Mutating a minibinder against Vibrio RfaH

The target was the transcription/translation regulatory protein RfaH from Vibrio.

Target sequence: MKRWFLIYCKRHEQKRAYQNLTNQKVECFYPKILVSSFSDGKAKKSEVPICPSYMFVRFDDEHGKMFSAIRSTRGVVDFIRFGSYPKEVPAALILALKSICSHEGASIEGENEGLEKHSLYSYCDKLGTIVKENNVEHREMMFVRMLSESRC

Starting binder: DWEAELDRITKNVAEAYRVIGDEEGLAAFERFAKAVKKEAEENGEDPLDVWYRRAKNSKNLWRAAQ

Structure prediction before any mutation:
Amino acid sequence: MKRWFLIYCKRHEQKRAYQNLTNQKVECFYPKILVSSFSDGKAKKSEVPICPSYMFVRFDDEHGKMFSAIRSTRGVVDFIRFGSYPKEVPAALILALKSICSHEGASIEGENEGLEKHSLYSYCDKLGTIVKENNVEHREMMFVRMLSESRC
Amino acid sequence: DWEAELDRITKNVAEAYRVIGDEEGLAAFERFAKAVKKEAEENGEDPLDVWYRRAKNSKNLWRAAQ
């Protein structure tokens, strides 16, 4: 069964990590928001990552081999853990991210259907607060805290 | 009272789009939120269930091109 996890990438190697993982057939998601700015008398729009240091990965780990393969991928530092095991990301959080972000989203497969309906709204609310935070380090801290409080 | 909570969450998400300046995202979200409330009223459903169903079944959620 495919599950979502969060990885931490090396500075400036997120694109490389993304490419290497997708070449291994690992589904990757690097959420970005569309931000308007004003520069040189003109409004400019750009996509900026919500959490530049982190990337979501989805895979099926039948025998534990995928965790090792992903950890050894160039550009990947490690999985995010709040204990001894990598933290599984709730599908409701992934859905909330795809709802907020500018990224053209793939459909969510219904493997966790119906169980965490109220969590979707809570994550949307928390993400609304997080994306308003201009300081990247603080935004990442708020995001990791949100994930640490999630329960599958 | 989930109706009141949905209104609060909707306002927070809409304000987030305004703060970051994502006008397309704001318009799409407002259309999504209105559709959720209308469907919930028409069907006598909890709007939270409608929100989850629409979000889960949407290929591009509320940001898709029309």
């Amino acid at each position: 069964m495919k599950r979502w996890f969060l990885i931490y990438c090396k500075r400036h190697e997120q694109k490389r990590a993304y490419q290497n993982l997708t070449n291994q057939k690992v589904e990757c998601f690097y959420p970005k928001i569309l931000v308007s700015s004003f520069s040189d008398g003109k409004a400019k729009k750009s996509e900026v990552p919500i959490c530049p240091s982190y990337m979501f990965v989805r895979f099926d780990d039948e025998h534990g081999k995928m965790f090792s393969a992903i950890r050894s991928t160039r550009g990947v530092v490690d999985f995010i853990r709040f204990g001894s095991y990598p933290k599984e990301v709730p599908a409701a959080l992934i859905l909330a991210l795809k709802s907020i972000c500018s990224h053209e989203g793939a459909s969510i497969e219904g493997e966790n259907e119906g169980l965490e309906k109220h969590s979707l709204y809570s994550y949307c609310d928390k993400l609304g607060t997080i994306v308003k935070e201009n300081n990247v380090e603080h935004r990442e801290m708020m995001f990791v805290r949100m994930l640490s409080e999630s329960r599958c | 009272d989930w109706e009141a909570e949905l209104d609060r969450i909707t306002k927070n998400v809409a304000e987030a789009y305004r703060v970051i300046g994502d006008e397309e995202g704001l318009a799409a979200f407002e259309r999504f939120a209105k559709a959720v409330k209308k469907e919930a009223e028409e069907n006598g459903e909890d709007p939270l269930d409608v929100w989850y169903r629409r979000a889960k079944n949407s290929k591009n959620l509320w940001r898709a091109a029309q």

All structures and outcomes here come from computer predictions, and none was measured in an experiment.

The first candidate, Y17I, was expected to be a much weaker binder than the starting design. Binder Y17, in the first helix, had rested against target I100 and hydrogen bonded to the backbone of S99 and I100. Isoleucine is shorter and has no hydroxyl for such bonds, which may explain why the variant could not be placed reliably on the target.

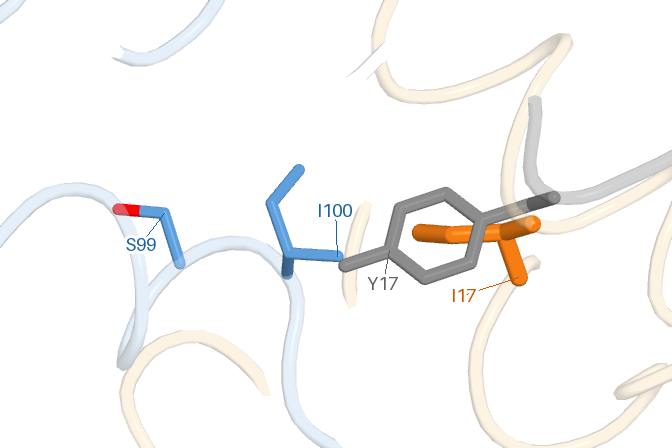
Y17I beside target S99 and I100, with the old side chain in gray, the new one in orange and target residues in blue. The close-ups each come from a single predicted structure, whose polar contacts are dashed; the text counts only contacts that most of the models share.

With I9V/I20R/W51F/N60Y, computed binding went up, and this became the baseline. In the first helix, V9 kept the isoleucine's contacts with target Y121 and D125. R20 retained the contact with target I33 and a backbone hydrogen bond to S36, and its longer side chain also reached V35 and V131. In the third helix, F51 still lay against target Y121 and C124 but no longer met L120. Loop position 60 made no consistent contact before or after. This candidate could not separate the four contributions.

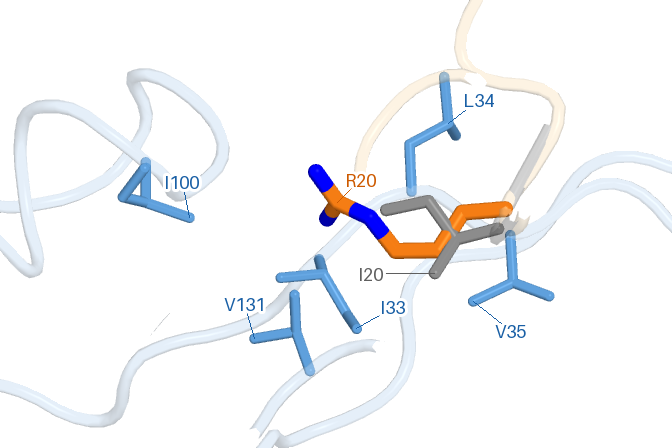
I20R with target I33, L34, V35, I100 and V131.

V9Y sent computed binding sharply down. The valine had been tucked against target Y121 and D125, and the tyrosine variant had no dependable bound structure. A large ring probably did not fit where the helix ran so close to the target.

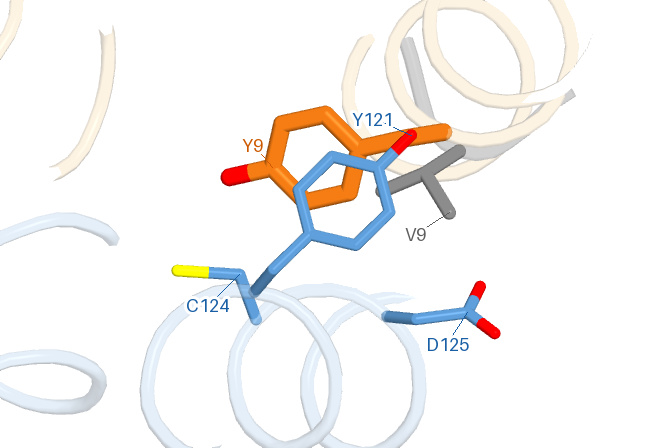
V9Y, laid onto the baseline's pose, near target Y121, C124 and D125.

R20A was expected to be a weaker binder. Alanine only grazed target I33, V35, S36 and V131, where arginine had made firm contact. The carbon stretch of an arginine can cover hydrophobic residues, and losing it seemed to cost more than was recovered as binder A16 met target V131 and binder Y17 met I100.

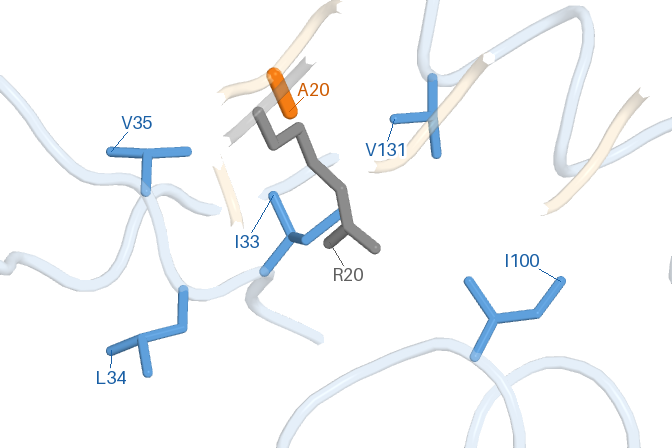
R20A among target I33, L34, V35, I100 and V131.

Computed binding fell steeply with E5R/D22S/F51L/Y52L. Binder E5 had lain against target Y121, whereas R5 merely brushed H118. At loop position 22, a contact with target L34 became a hydrogen bond to its backbone. L51 traded target C124 for L120, and L52 kept the tyrosine's partners, L115, K117 and L120. The binder also shifted, and its Y17, R20 and R63 lost hydrogen bonds to the target backbone, so the damage could not be traced to one mutation.

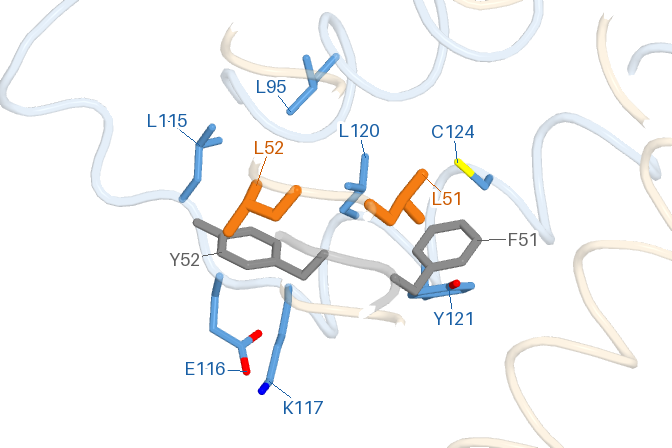
Y52L and F51L with target L95, L115, E116, K117, L120, Y121 and C124.

The D49W candidate was expected to be a far weaker binder. D49, in the third helix, had formed a salt bridge with target K117. Tryptophan removed the negative charge and added a bulky ring, either of which could explain why no convincing complex emerged.

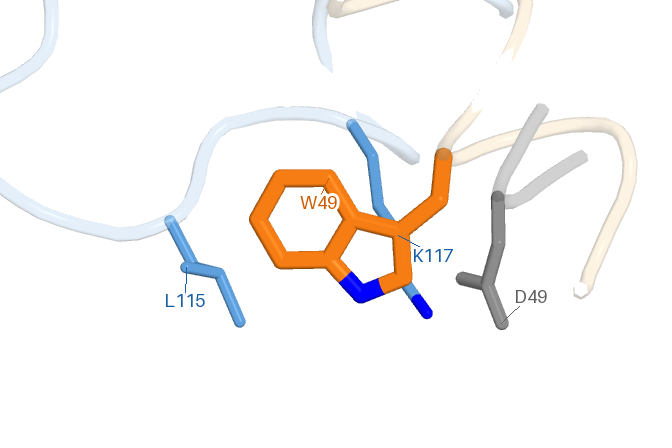
D49W next to target L115 and K117.

For L61F, in the binder's C-terminal loop, computed binding went down. Both side chains touched target S99, but nearby binder R63 lost its hydrogen bond to the backbone of target I100. The ring may have nudged the loop out of position.

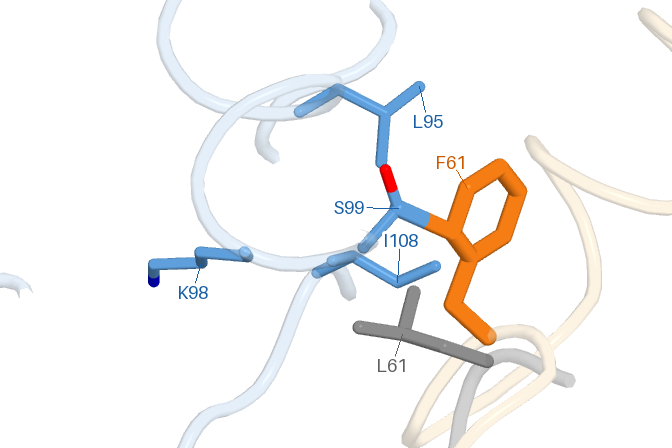
L61F with target L95, K98, S99 and I108.

V9I/Y17F/R20I/L61P brought a large drop in computed binding. The prediction left the binder's position uncertain, so the new contacts were unknown. Phenylalanine lacked the hydroxyl that Y17 could offer the backbone of target S99, isoleucine lacked R20's reach toward V35 and V131, and proline restricted the loop beside S99. Any of these, or the extra carbon at position 9, could have contributed.

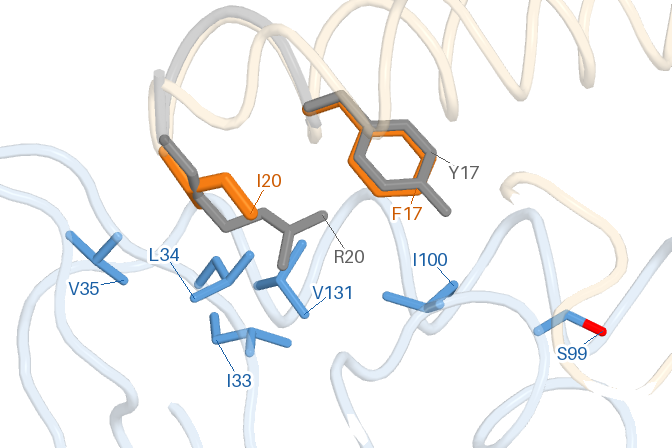
R20I and Y17F with target I33, L34, V35, S99, I100 and V131.

L6F was expected to be a stronger binder and became the new baseline. Like the leucine, F6 in the first helix lay against target Y121 and hydrogen bonded to it through the binder backbone. An aromatic ring plausibly made a better partner for that tyrosine. Elsewhere, binder Y17 regained contact with target I100, and the backbone of binder A55 picked up a hydrogen bond to target N112.

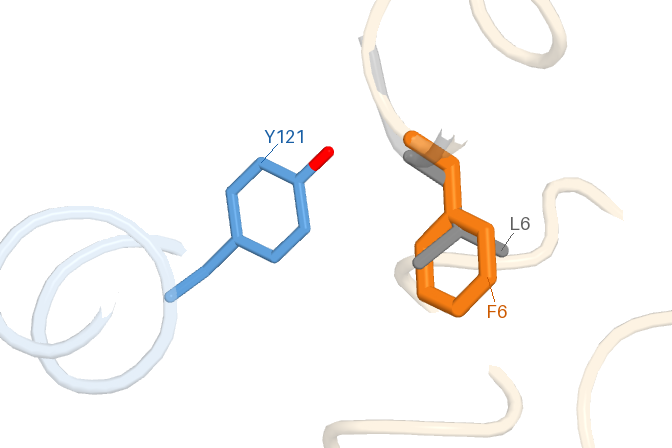
L6F beside target Y121.

W62F lowered computed binding. The tryptophan, in the C-terminal loop, had covered target S99, I100 and C124 and hydrogen bonded to the backbone of S99. Phenylalanine, smaller and without a ring NH, lost both that bond and C124. Binder Y17, K59 and R63 also lost contacts, suggesting that the tryptophan helped seat its neighbors.

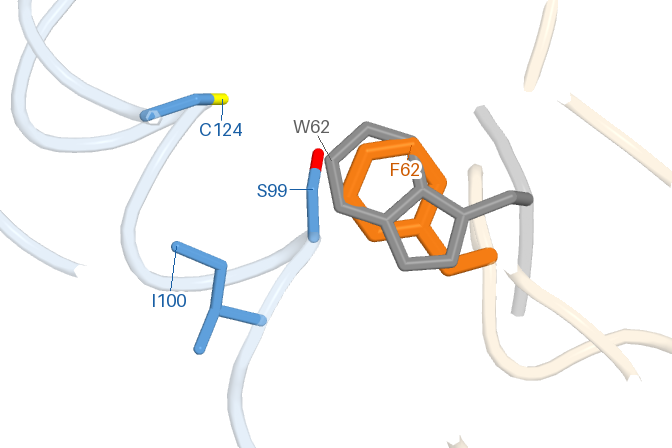
W62F against target S99, I100 and C124.

V9I/R20A/A55G/K56R was expected to be a much weaker binder. In this baseline, R20 touched target I33 and hydrogen bonded to N134 and the backbone of V131 and E133, despite the nearby positive charge of R139. Alanine kept only the backbone bond to S36. In the third helix, R56 scarcely reached target N112 and L115, both of which K56 had engaged. I9 and G55 preserved the earlier contacts, though glycine tends to destabilize helices. R20A had already hurt alone, so it probably explained part of the decline.

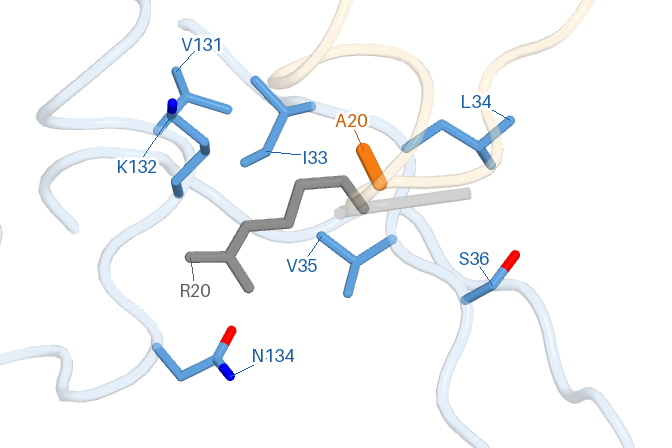
R20A with target I33, L34, V35, S36, V131, K132 and N134.

Computed binding also went far down with F6I/V19D/K56S/Y60M, which yielded no trustworthy bound arrangement. The mutations removed the ring beside target Y121, put a negative charge next to K132, shortened the side chain that reached L115, and replaced Y60, which by now lay along target G105, A106 and S107. Their separate effects were unresolved.

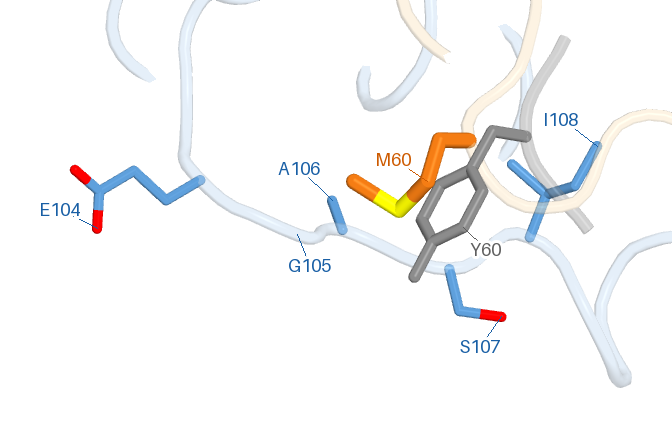
Y60M, laid onto the baseline's pose, along target E104, G105, A106, S107 and I108.

The Y17F/R20K/D49K/F51I candidate was expected to be a far weaker binder, and its placement on the target was unreliable. D49K put a positive charge where the aspartate had paired with target K117, making repulsion one plausible cause. However, the candidate also lost Y17's hydroxyl, R20's versatile hydrogen-bonding tip, and the F51 ring that lay against target L120 and Y121.

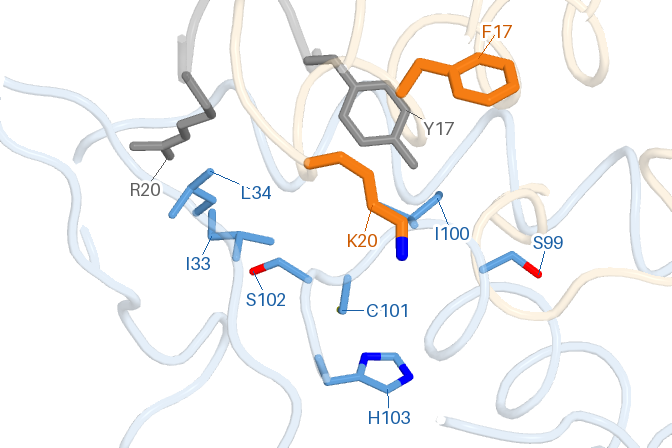
R20K and Y17F, laid onto the baseline's pose, with target I33, L34, S99, I100, C101, S102 and H103.

With Y52V, computed binding went down. The tyrosine, in the third helix, had stretched across target L115, E116 and K117 and hydrogen bonded to the backbone of L115. Valine still touched L115 and K117 but lost E116 and the bond, so reach and a polar tip both seemed useful here.

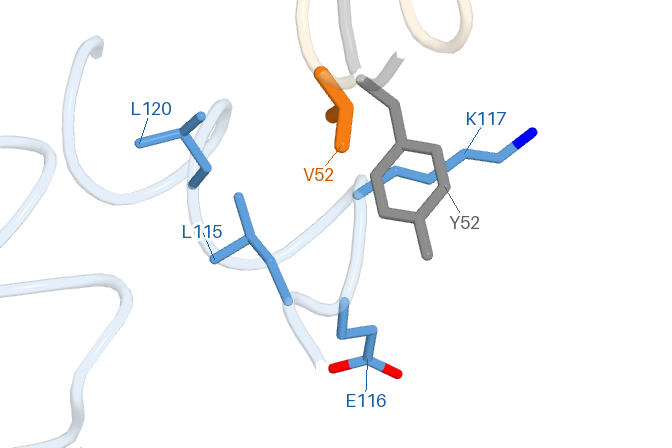
Y52V near target L115, E116, K117 and L120.

V9I on its own was expected to be a weaker binder. Both residues met target Y121 and D125, so the contacts did not explain the difference. Together with V9Y, the result suggested a tight space best suited to valine, and hinted that I9V had contributed to the earlier four-mutation gain.

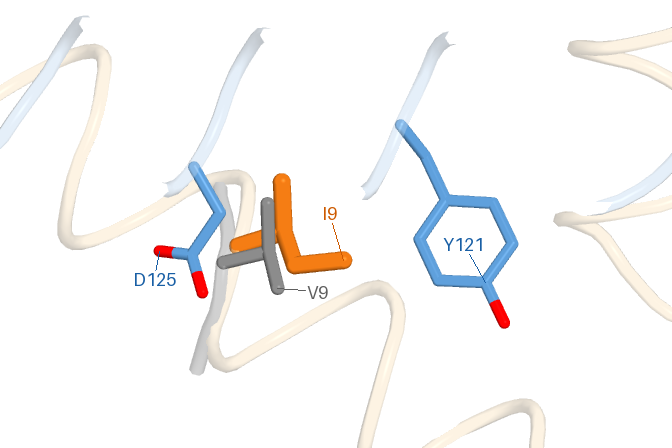
V9I against target Y121 and D125.

L61P reduced computed binding. Proline still touched target S99, but binder Y17 lost its bond to the S99 backbone and its contact with I100, while binder Y52 lost its bond to target L115. A new salt bridge from binder D46 to target K117 did not make up the difference. As with phenylalanine here, the cost seemed to come from disturbing other residues.

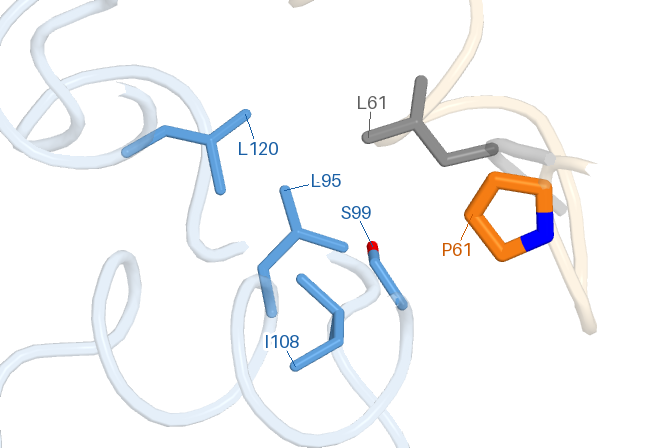
L61P with target L95, S99, I108 and L120.

V19K left computed binding about the same, and the baseline was kept. The lysine, in the first helix, preserved valine's contact with target K132 and added a hydrogen bond to its backbone. Placing two positive charges close together may have offset that bond.

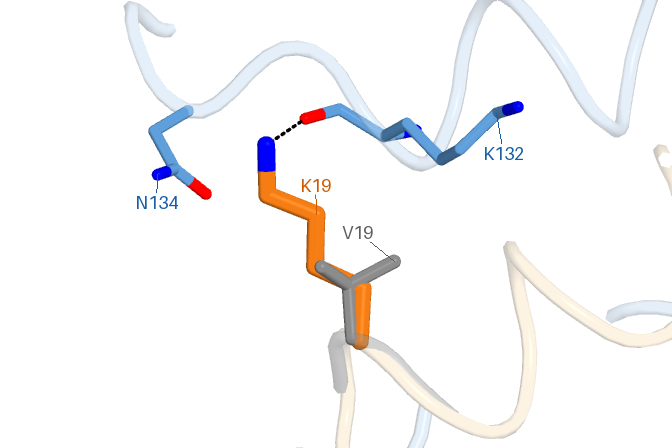
V19K beside target K132 and N134.

A55F was expected to be a weaker binder. The ring reached from the third helix to target L95, S99, I108 and L120, but the backbone hydrogen bond from position 55 to target N112 disappeared, as did the contact between binder K59 and target S107. The added bulk probably displaced the target loop carrying those two residues.

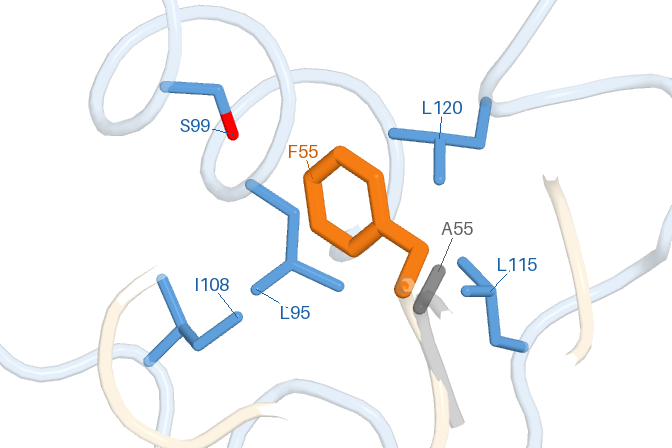
A55F among target L95, S99, I108, L115 and L120.

The best design overall carried L6F/I9V/I20R/W51F/N60Y. It was expected to be a much stronger binder than the start, and its interface was predicted with confidence.

Final binder: DWEAEFDRVTKNVAEAYRVRGDEEGLAAFERFAKAVKKEAEENGEDPLDVFYRRAKNSKYLWRAAQ

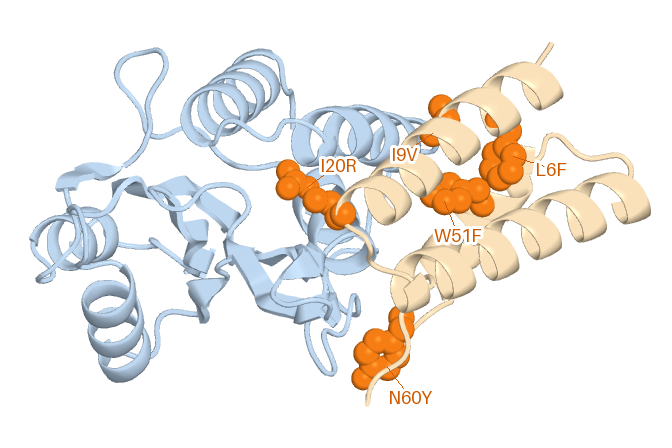
The final complex, with the target in pale blue, the binder in pale orange and the side chains that differ from the start as orange spheres.

Against RfaH, the predictions favored a close fit along the target helix bearing Y121 and D125, with an aromatic residue at binder position 6 and a small valine at 9. Binder R8 and N12 supplied polar contacts with target D125, and F51 lay against L120 and Y121, though none of these three was tested alone. Around that core, the favored side chains combined hydrophobic surface with hydrogen bonding: Y17 and W62 at target S99 and I100, Y52 at L115, and R20 between I33 and N134. A negative charge at binder position 49 appeared to suit target K117, and leucine was preferred at 61, while position 19 accepted either valine or lysine.

The predictions argued against adding bulk at binder positions 9, 49, 55 and 61, putting proline at 61, or trimming the side chains at 17, 20, 52 and 62. Extra contact alone did not raise computed binding, particularly when it came at the expense of hydrogen bonds already in place.